How can one binder suit a surface where aromatic and aliphatic side chains lie among acids and bases? Nonpolar groups gain from being covered, while charged ones pay for losing water unless they find a partner. This largely helical site belongs to a transcriptional regulatory protein of a two-component system from Bacteroidota, possibly a single domain of it. Every structure and outcome here is a computer prediction, untested by experiment.

The target: MQRKATDTVADSKQFEFKIGRFDLNSKLRFLKLDGGEPSKLSPKENELLRLLALHENDLMPRELALTKIWRDDNYFTSRSMDVYIAKLRKYLKPDPNVEILNIHGEGFRLVINNK

The starting binder, a nanobody: DVQLVESGGGSVQAGGSLRLSCAASGRPLSRLMMAWFRQAPGKEREFVVAIDGSDGTASYADSVKGRFTISVDNAKDTVYLQMNSLKPEDTAVYYCAAQILDDDDDPTDKYWGLGTQVTVSS

Backbone model:
Amino acid sequence: MQRKATDTVADSKQFEFKIGRFDLNSKLRFLKLDGGEPSKLSPKENELLRLLALHENDLMPRELALTKIWRDDNYFTSRSMDVYIAKLRKYLKPDPNVEILNIHGEGFRLVINNK
Amino acid sequence: DVQLVESGGGSVQAGGSLRLSCAASGRPLSRLMMAWFRQAPGKEREFVVAIDGSDGTASYADSVKGRFTISVDNAKDTVYLQMNSLKPEDTAVYYCAAQILDDDDDPTDKYWGLGTQVTVSS
Repeated sequence: MQRKATDTVADSKQFEFKIGRFDLNSKLRFLKLDGGEPSKLSPKENELLRLLALHENDLMPRELALTKIWRDDNYFTSRSMDVYIAKLRKYLKPDPNVEILNIHGEGFRLVINNK
Repeated sequence: DVQLVESGGGSVQAGGSLRLSCAASGRPLSRLMMAWFRQAPGKEREFVVAIDGSDGTASYADSVKGRFTISVDNAKDTVYLQMNSLKPEDTAVYYCAAQILDDDDDPTDKYWGLGTQVTVSS
């Protein structure tokens, strides 16, 4: 079941997140593993990971992300988002307890096992 | 503006291979999100694959995973689509598409090539 673009979670003022072994500072676009050297995220990578983290263990609707981040919900931007999801999966791979699940046709879910 | 020119289309028997090229001009490939779409007669345009020109990260449609491989040559500003194990169902006009990856400006502008025909006979 898809959520509408008016989901109020996306209006949150939270900008720092613990994602398993990762720390995200979404104001600075820094992602750290185990307190180590930060990696700089691109703007869309950062916004997408922040939105996933705001919906932790819950559905992040595809339409919400496209409207909020891409500001345009169309077929091409939807497929561009899939590439960014692949990039985030690669960045998060060092912690096997962190996964981004594809909820077919609906969106994605950031899952953190063994918090 | 970005201009896109596809090439490499043609006819092949089922099981065969073709390599499509998409040459981009107007902006470096490293500043583009590139994609291939296809459209068979009487059908809606279908997504095939997208790739971030800056780092080569790609996402494929399920129908082509394991058979198609996308790659970038930033020196030539060209994207390649290697199509192996072709099936009659792959017959379509293949279109190259691009969207700009600007950091502070995220325009919704999309650019399309004119397409190249791929025909797979049984």

Residues are numbered sequentially along each chain, without an antibody numbering scheme, and all substitutions are in the binder.

What follows from T to I at position 57? This CDR2 threonine lies against the target's V83, A86 and K87 and hydrogen-bonds to its K90. The substitution is predicted to be neutral and is not kept. Isoleucine touches A86 and K87 but loses V83 and the hydrogen bond, so either those contribute little or the added nonpolar surface compensates.

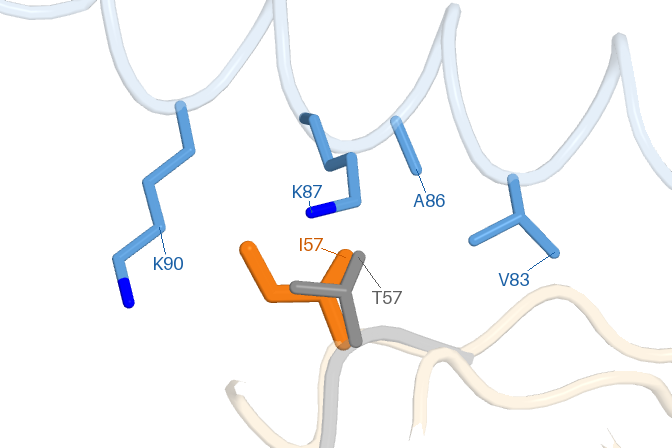
T to I at position 57 beside the target's V83, A86, K87 and K90, with the old side chain gray, the new one orange and target residues blue. Dashes in these pictures mark polar contacts in a single prediction; the text goes by what most predictions agree on, which may be fewer bonds.

How does a mutant fare with both A to V at position 97 and Q to Y at position 99? Both CDR3 residues touch the target's F76, and the glutamine hydrogen-bonds to its S80. Predicted binding is far weaker. No reliable pose emerges, and although crowding near F76 is plausible, this mutant cannot say which substitution is responsible.

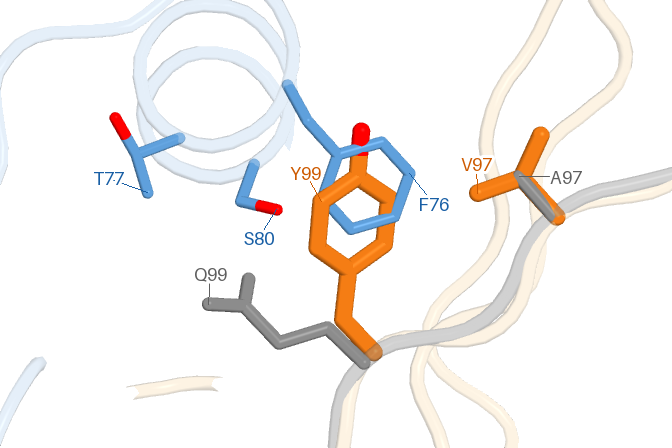
A to V at position 97 and Q to Y at position 99, laid onto the earlier pose, with the target's F76, T77 and S80.

What about A to P at position 58, where a CDR2 alanine only grazes the target's A86? Predicted affinity is lower. Proline grazes A86 too, so the contacts offer no explanation, though its ring may strain the backbone.

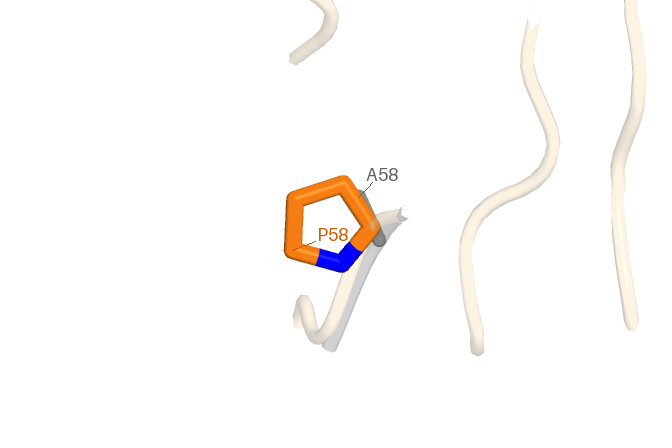
A to P at position 58, with no target residue near enough to be drawn.

What does Q to Y at position 99 do alone, replacing the glutamine that meets the target's F76 and S80? The mutant is predicted to bind far worse. Again the model cannot place it with confidence, so tyrosine suffices for the damage, probably because its rigid ring does not fit where a flexible glutamine does.

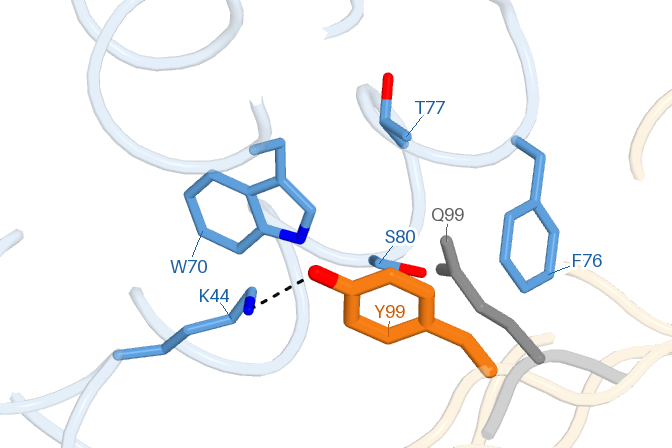
Q to Y at position 99, with the target's K44, W70, F76, T77 and S80.

What is the effect of T to A at position 108, where a CDR3 threonine rests on the target's D72? It is predicted to be harmless, and the starting design stays ahead of or level with every mutant tried. Alanine makes no lasting contact, suggesting that this touch on D72 is worth little.

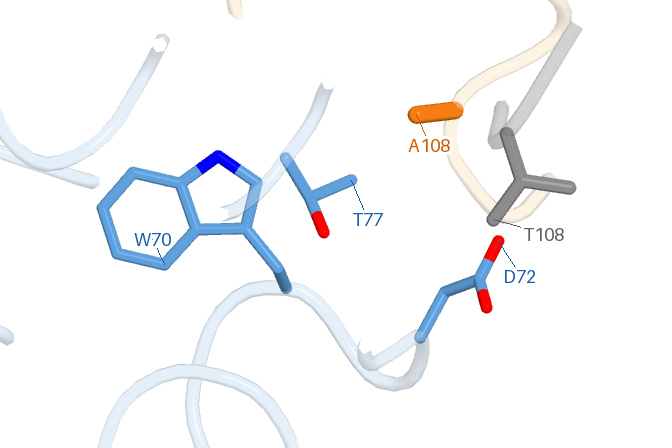
T to A at position 108, with the target's W70, D72 and T77.

How does K to I at position 110 turn out? This CDR3 lysine forms a salt bridge with the target's D72 and leans on its F76. Predicted binding is stronger, and the mutant becomes the best design so far. Isoleucine gives up the salt bridge but keeps F76. The binder's M33 gains contact with F76 and its W112 with Y75, while its F47 loses its packing on Y75. Covering aromatic rings with a nonpolar side chain probably repays more than a charge pair competing with water.

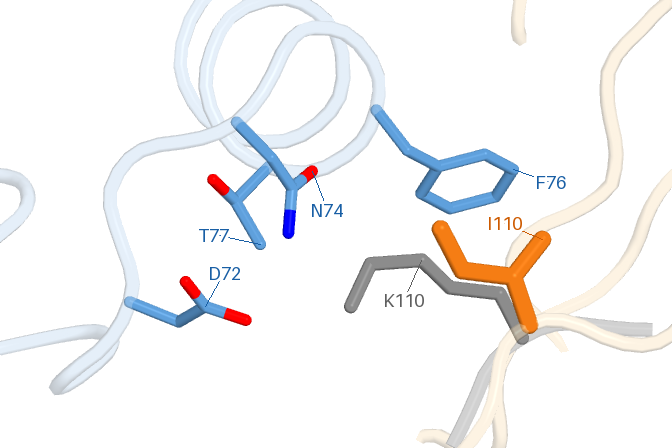
K to I at position 110, with the target's D72, N74, F76 and T77.

What happens with D to E at position 52, where a CDR2 aspartate pairs with the target's K87? Predicted affinity is much lower. Glutamate keeps the salt bridge and lies against K87, but also comes near the target's E45. The longer reach may bring repulsion or a poorer fit.

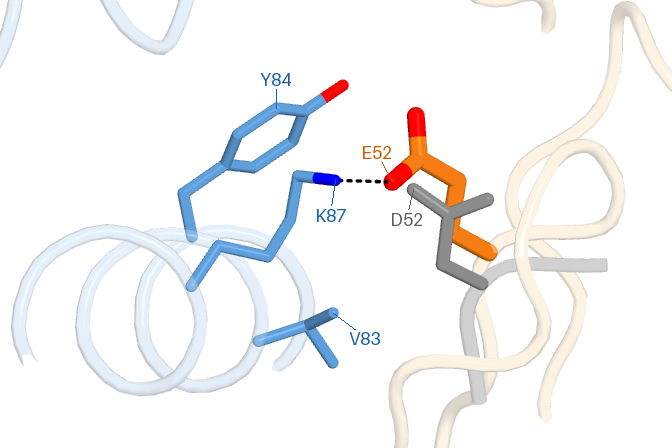
D to E at position 52, with the target's V83, Y84 and K87.

Where does S to Y at position 59 lead, given that this CDR2 serine touches the target's D82 and V83? Predicted binding is about the same, so serine stays. Tyrosine meets the same residues, while the binder's W112 loses the target's Y75. There seems to be room for a ring here, but no net reward.

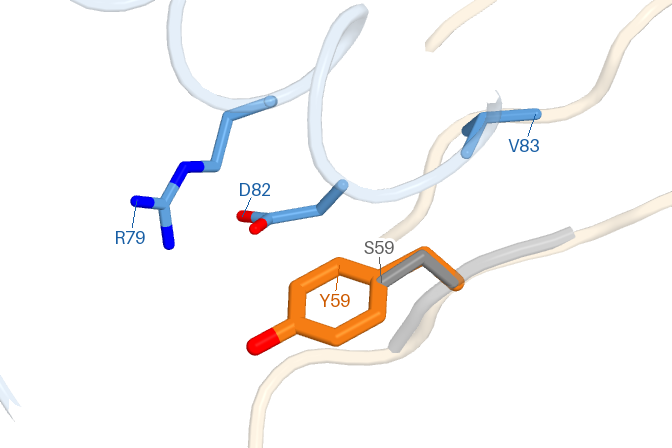
S to Y at position 59, with the target's R79, D82 and V83.

And M to Y at position 33? This CDR1 methionine nestles among the target's F76, S80, V83 and Y84. The substitution is predicted to be highly deleterious. No dependable pose is found, perhaps because a flat ring cannot follow a contour that methionine bends to fill.

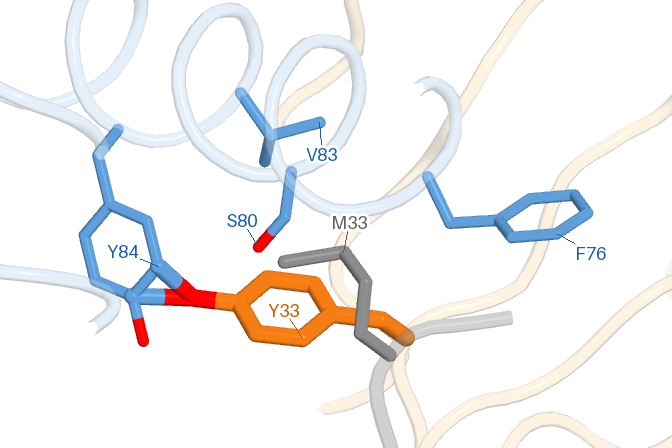
M to Y at position 33, with the target's F76, S80, V83 and Y84.

What comes of A to Y at position 35, another CDR1 residue touching the target's F76? This mutant is predicted to bind worse. Tyrosine still reaches F76, but the binder's M33 and A97 lose it, and its F47 replaces W112 against the target's Y75. The large ring seems to displace its neighbours.

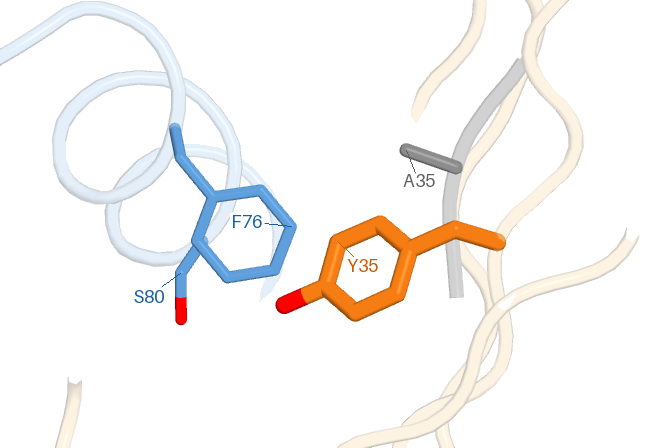
A to Y at position 35, with the target's F76 and S80.

What does I to A at position 51 do, where a CDR2 isoleucine just brushes the target's V83? Predicted affinity is essentially unchanged, and the substitution is left behind. Alanine brushes V83 likewise, and the binder's A97 loses the target's F76. The side chain at 51 appears to add little to the interface.

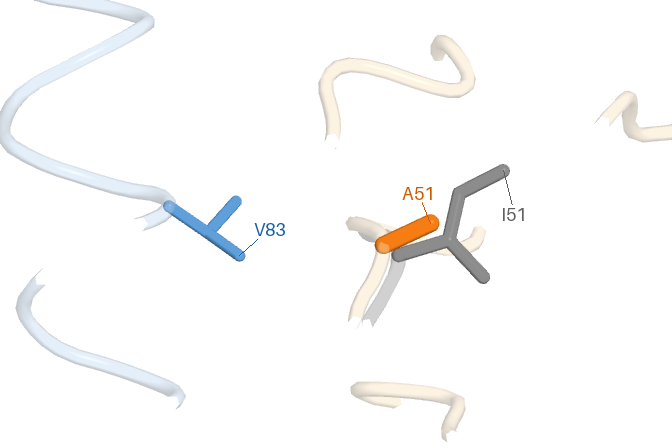
I to A at position 51, with the target's V83.

What results from combining A to M at position 50 with L to N at position 101? The CDR2 alanine is at the edge of contact with the target's R79 and V83, as is the CDR3 leucine with its Y84. The pair is predicted to be beneficial and joins I110 in the best design so far. Methionine spreads over the target's F76, R79, S80 and V83, and asparagine hydrogen-bonds to Y84. The binder's D106 gains a salt bridge with the target's R71, while its A97 loses F76. This mutant alone cannot divide the credit.

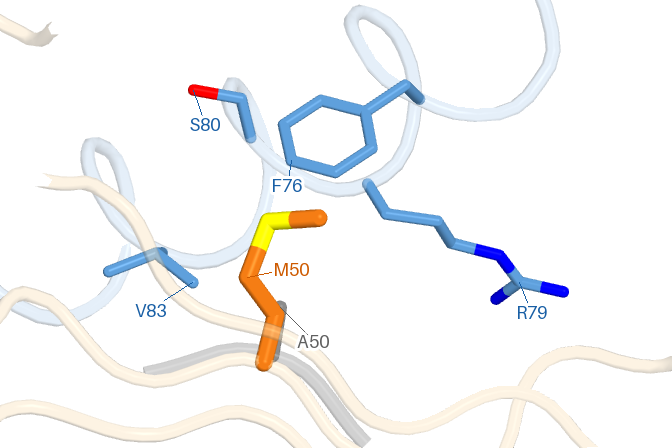
A to M at position 50, with the target's F76, R79, S80 and V83.

What about D to N at position 55? This CDR2 aspartate forms a salt bridge with the target's K87 but sits near its like-charged E45. Predicted binding is weaker. Asparagine only skims the target's K87 and Y91, so the lost attraction apparently outweighs any relief from repulsion.

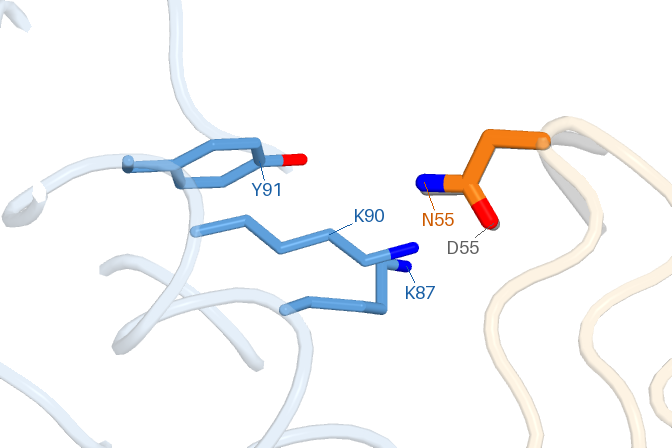
D to N at position 55, with the target's K87, K90 and Y91.

What follows from M to A at position 50, replacing the methionine that lies on the target's F76, R79, S80 and V83? Predicted affinity is higher, making this the best design so far. Alanine again hardly reaches R79 and V83. The binder's A97 regains F76, and its D106 loses the salt bridge to R71. Methionine may have crowded the interface despite its extra contacts. This mutant also differs from the earlier I110 design only by N101, so the asparagine earns the credit, probably through its hydrogen bond to the target's Y84.

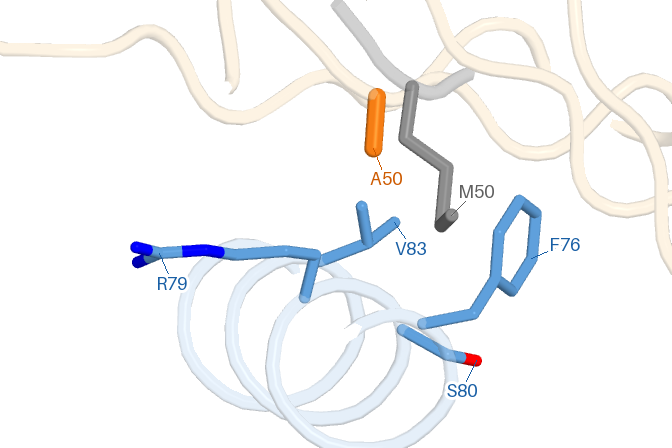
M to A at position 50, with the target's F76, R79, S80 and V83.

How does I to D at position 110 fare, now that the isoleucine covers the target's Y75 and F76? It is predicted to be very harmful. Aspartate keeps F76, but both it and the binder's W112 lack contact with Y75. The binder's D55 is no longer close to the target's E45, which does not rescue the mutant. Placing a charge against aromatic rings is probably costly.

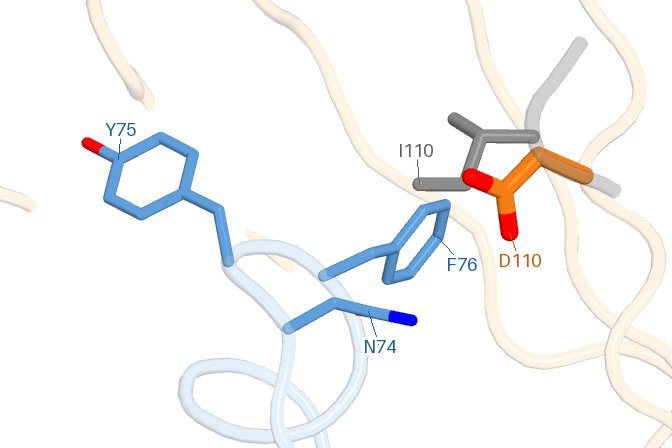
I to D at position 110, with the target's N74, Y75 and F76.

And I to Q at position 110, replacing the same isoleucine on the target's Y75 and F76? Predicted binding is much weaker. Glutamine touches F76 and hydrogen-bonds to the target's N74, but Y75 again loses both this position and the binder's W112. With lysine, aspartate and glutamine all behind isoleucine, nonpolar character seems to be what counts.

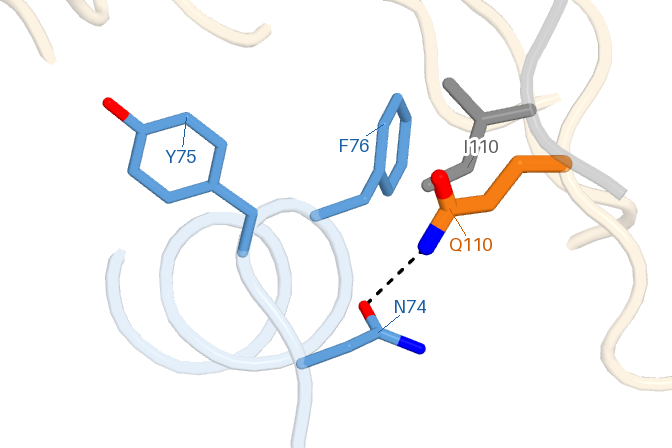
I to Q at position 110, with the target's N74, Y75 and F76.

What happens with D to S at position 52 together with A to L at position 97? The aspartate rests on and pairs with the target's K87, and the alanine touches its F76. The mutant is predicted to bind far worse. Serine barely reaches the target's V83 and K87, although the binder's S54 now hydrogen-bonds to K87. Leucine keeps F76, while the binder's I110 and W112 lose the target's Y75. The missing salt bridge, the added bulk or both could be responsible.

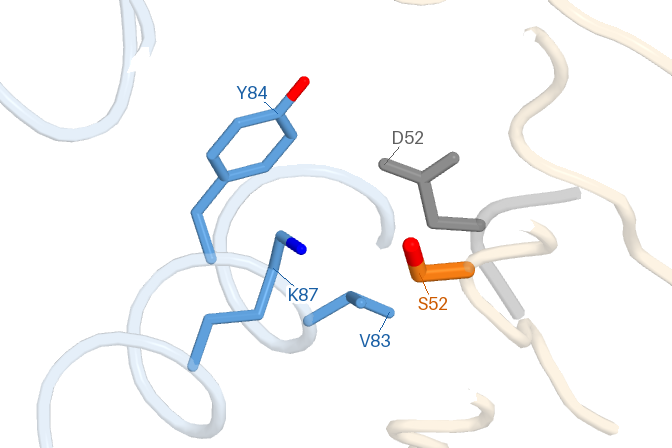
D to S at position 52, with the target's V83, Y84 and K87.

The best design overall carries K to I at position 110 and L to N at position 101. It has a confidently modelled interface and is predicted to bind far better than the starting nanobody.

Its sequence: DVQLVESGGGSVQAGGSLRLSCAASGRPLSRLMMAWFRQAPGKEREFVVAIDGSDGTASYADSVKGRFTISVDNAKDTVYLQMNSLKPEDTAVYYCAAQINDDDDDPTDIYWGLGTQVTVSS

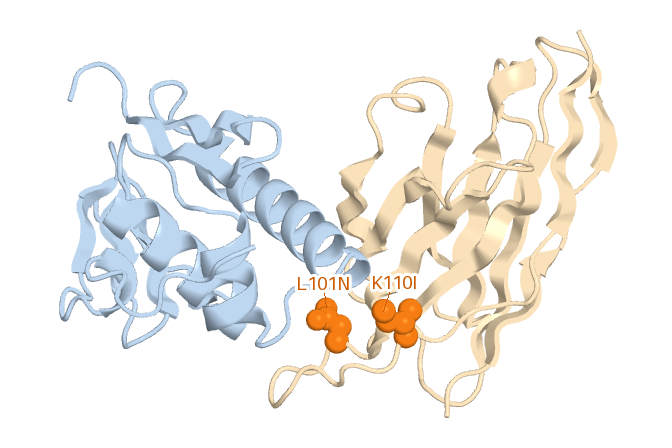
The final complex, with the target pale blue, the binder pale orange and the side chains that differ from the start as orange spheres.

The predictions favor a close, mostly nonpolar fit around the target's Y75 and F76, supplied by the binder's M33, A35, F37, A97, Q99, I110 and W112. Position 110 does best with a hydrophobic side chain, even at the cost of a salt bridge. Positions 35 and 50 prefer small alanine, and 33 and 99 prefer their flexible side chains to tyrosine. Larger residues at 97 appear only in poorly faring double mutants, so their own effect is unsettled.

Beside this patch, the predictions favor asparagine at 101 to hydrogen-bond with the target's Y84, and short acidic side chains at 52 and 55 to pair with its K87. Positions 51, 57, 59 and 108 tolerate the substitutions tried. They argue against extra bulk around the target's F76, polar residues at 110, a longer acid at 52, loss of the charge at 55 and proline at 58.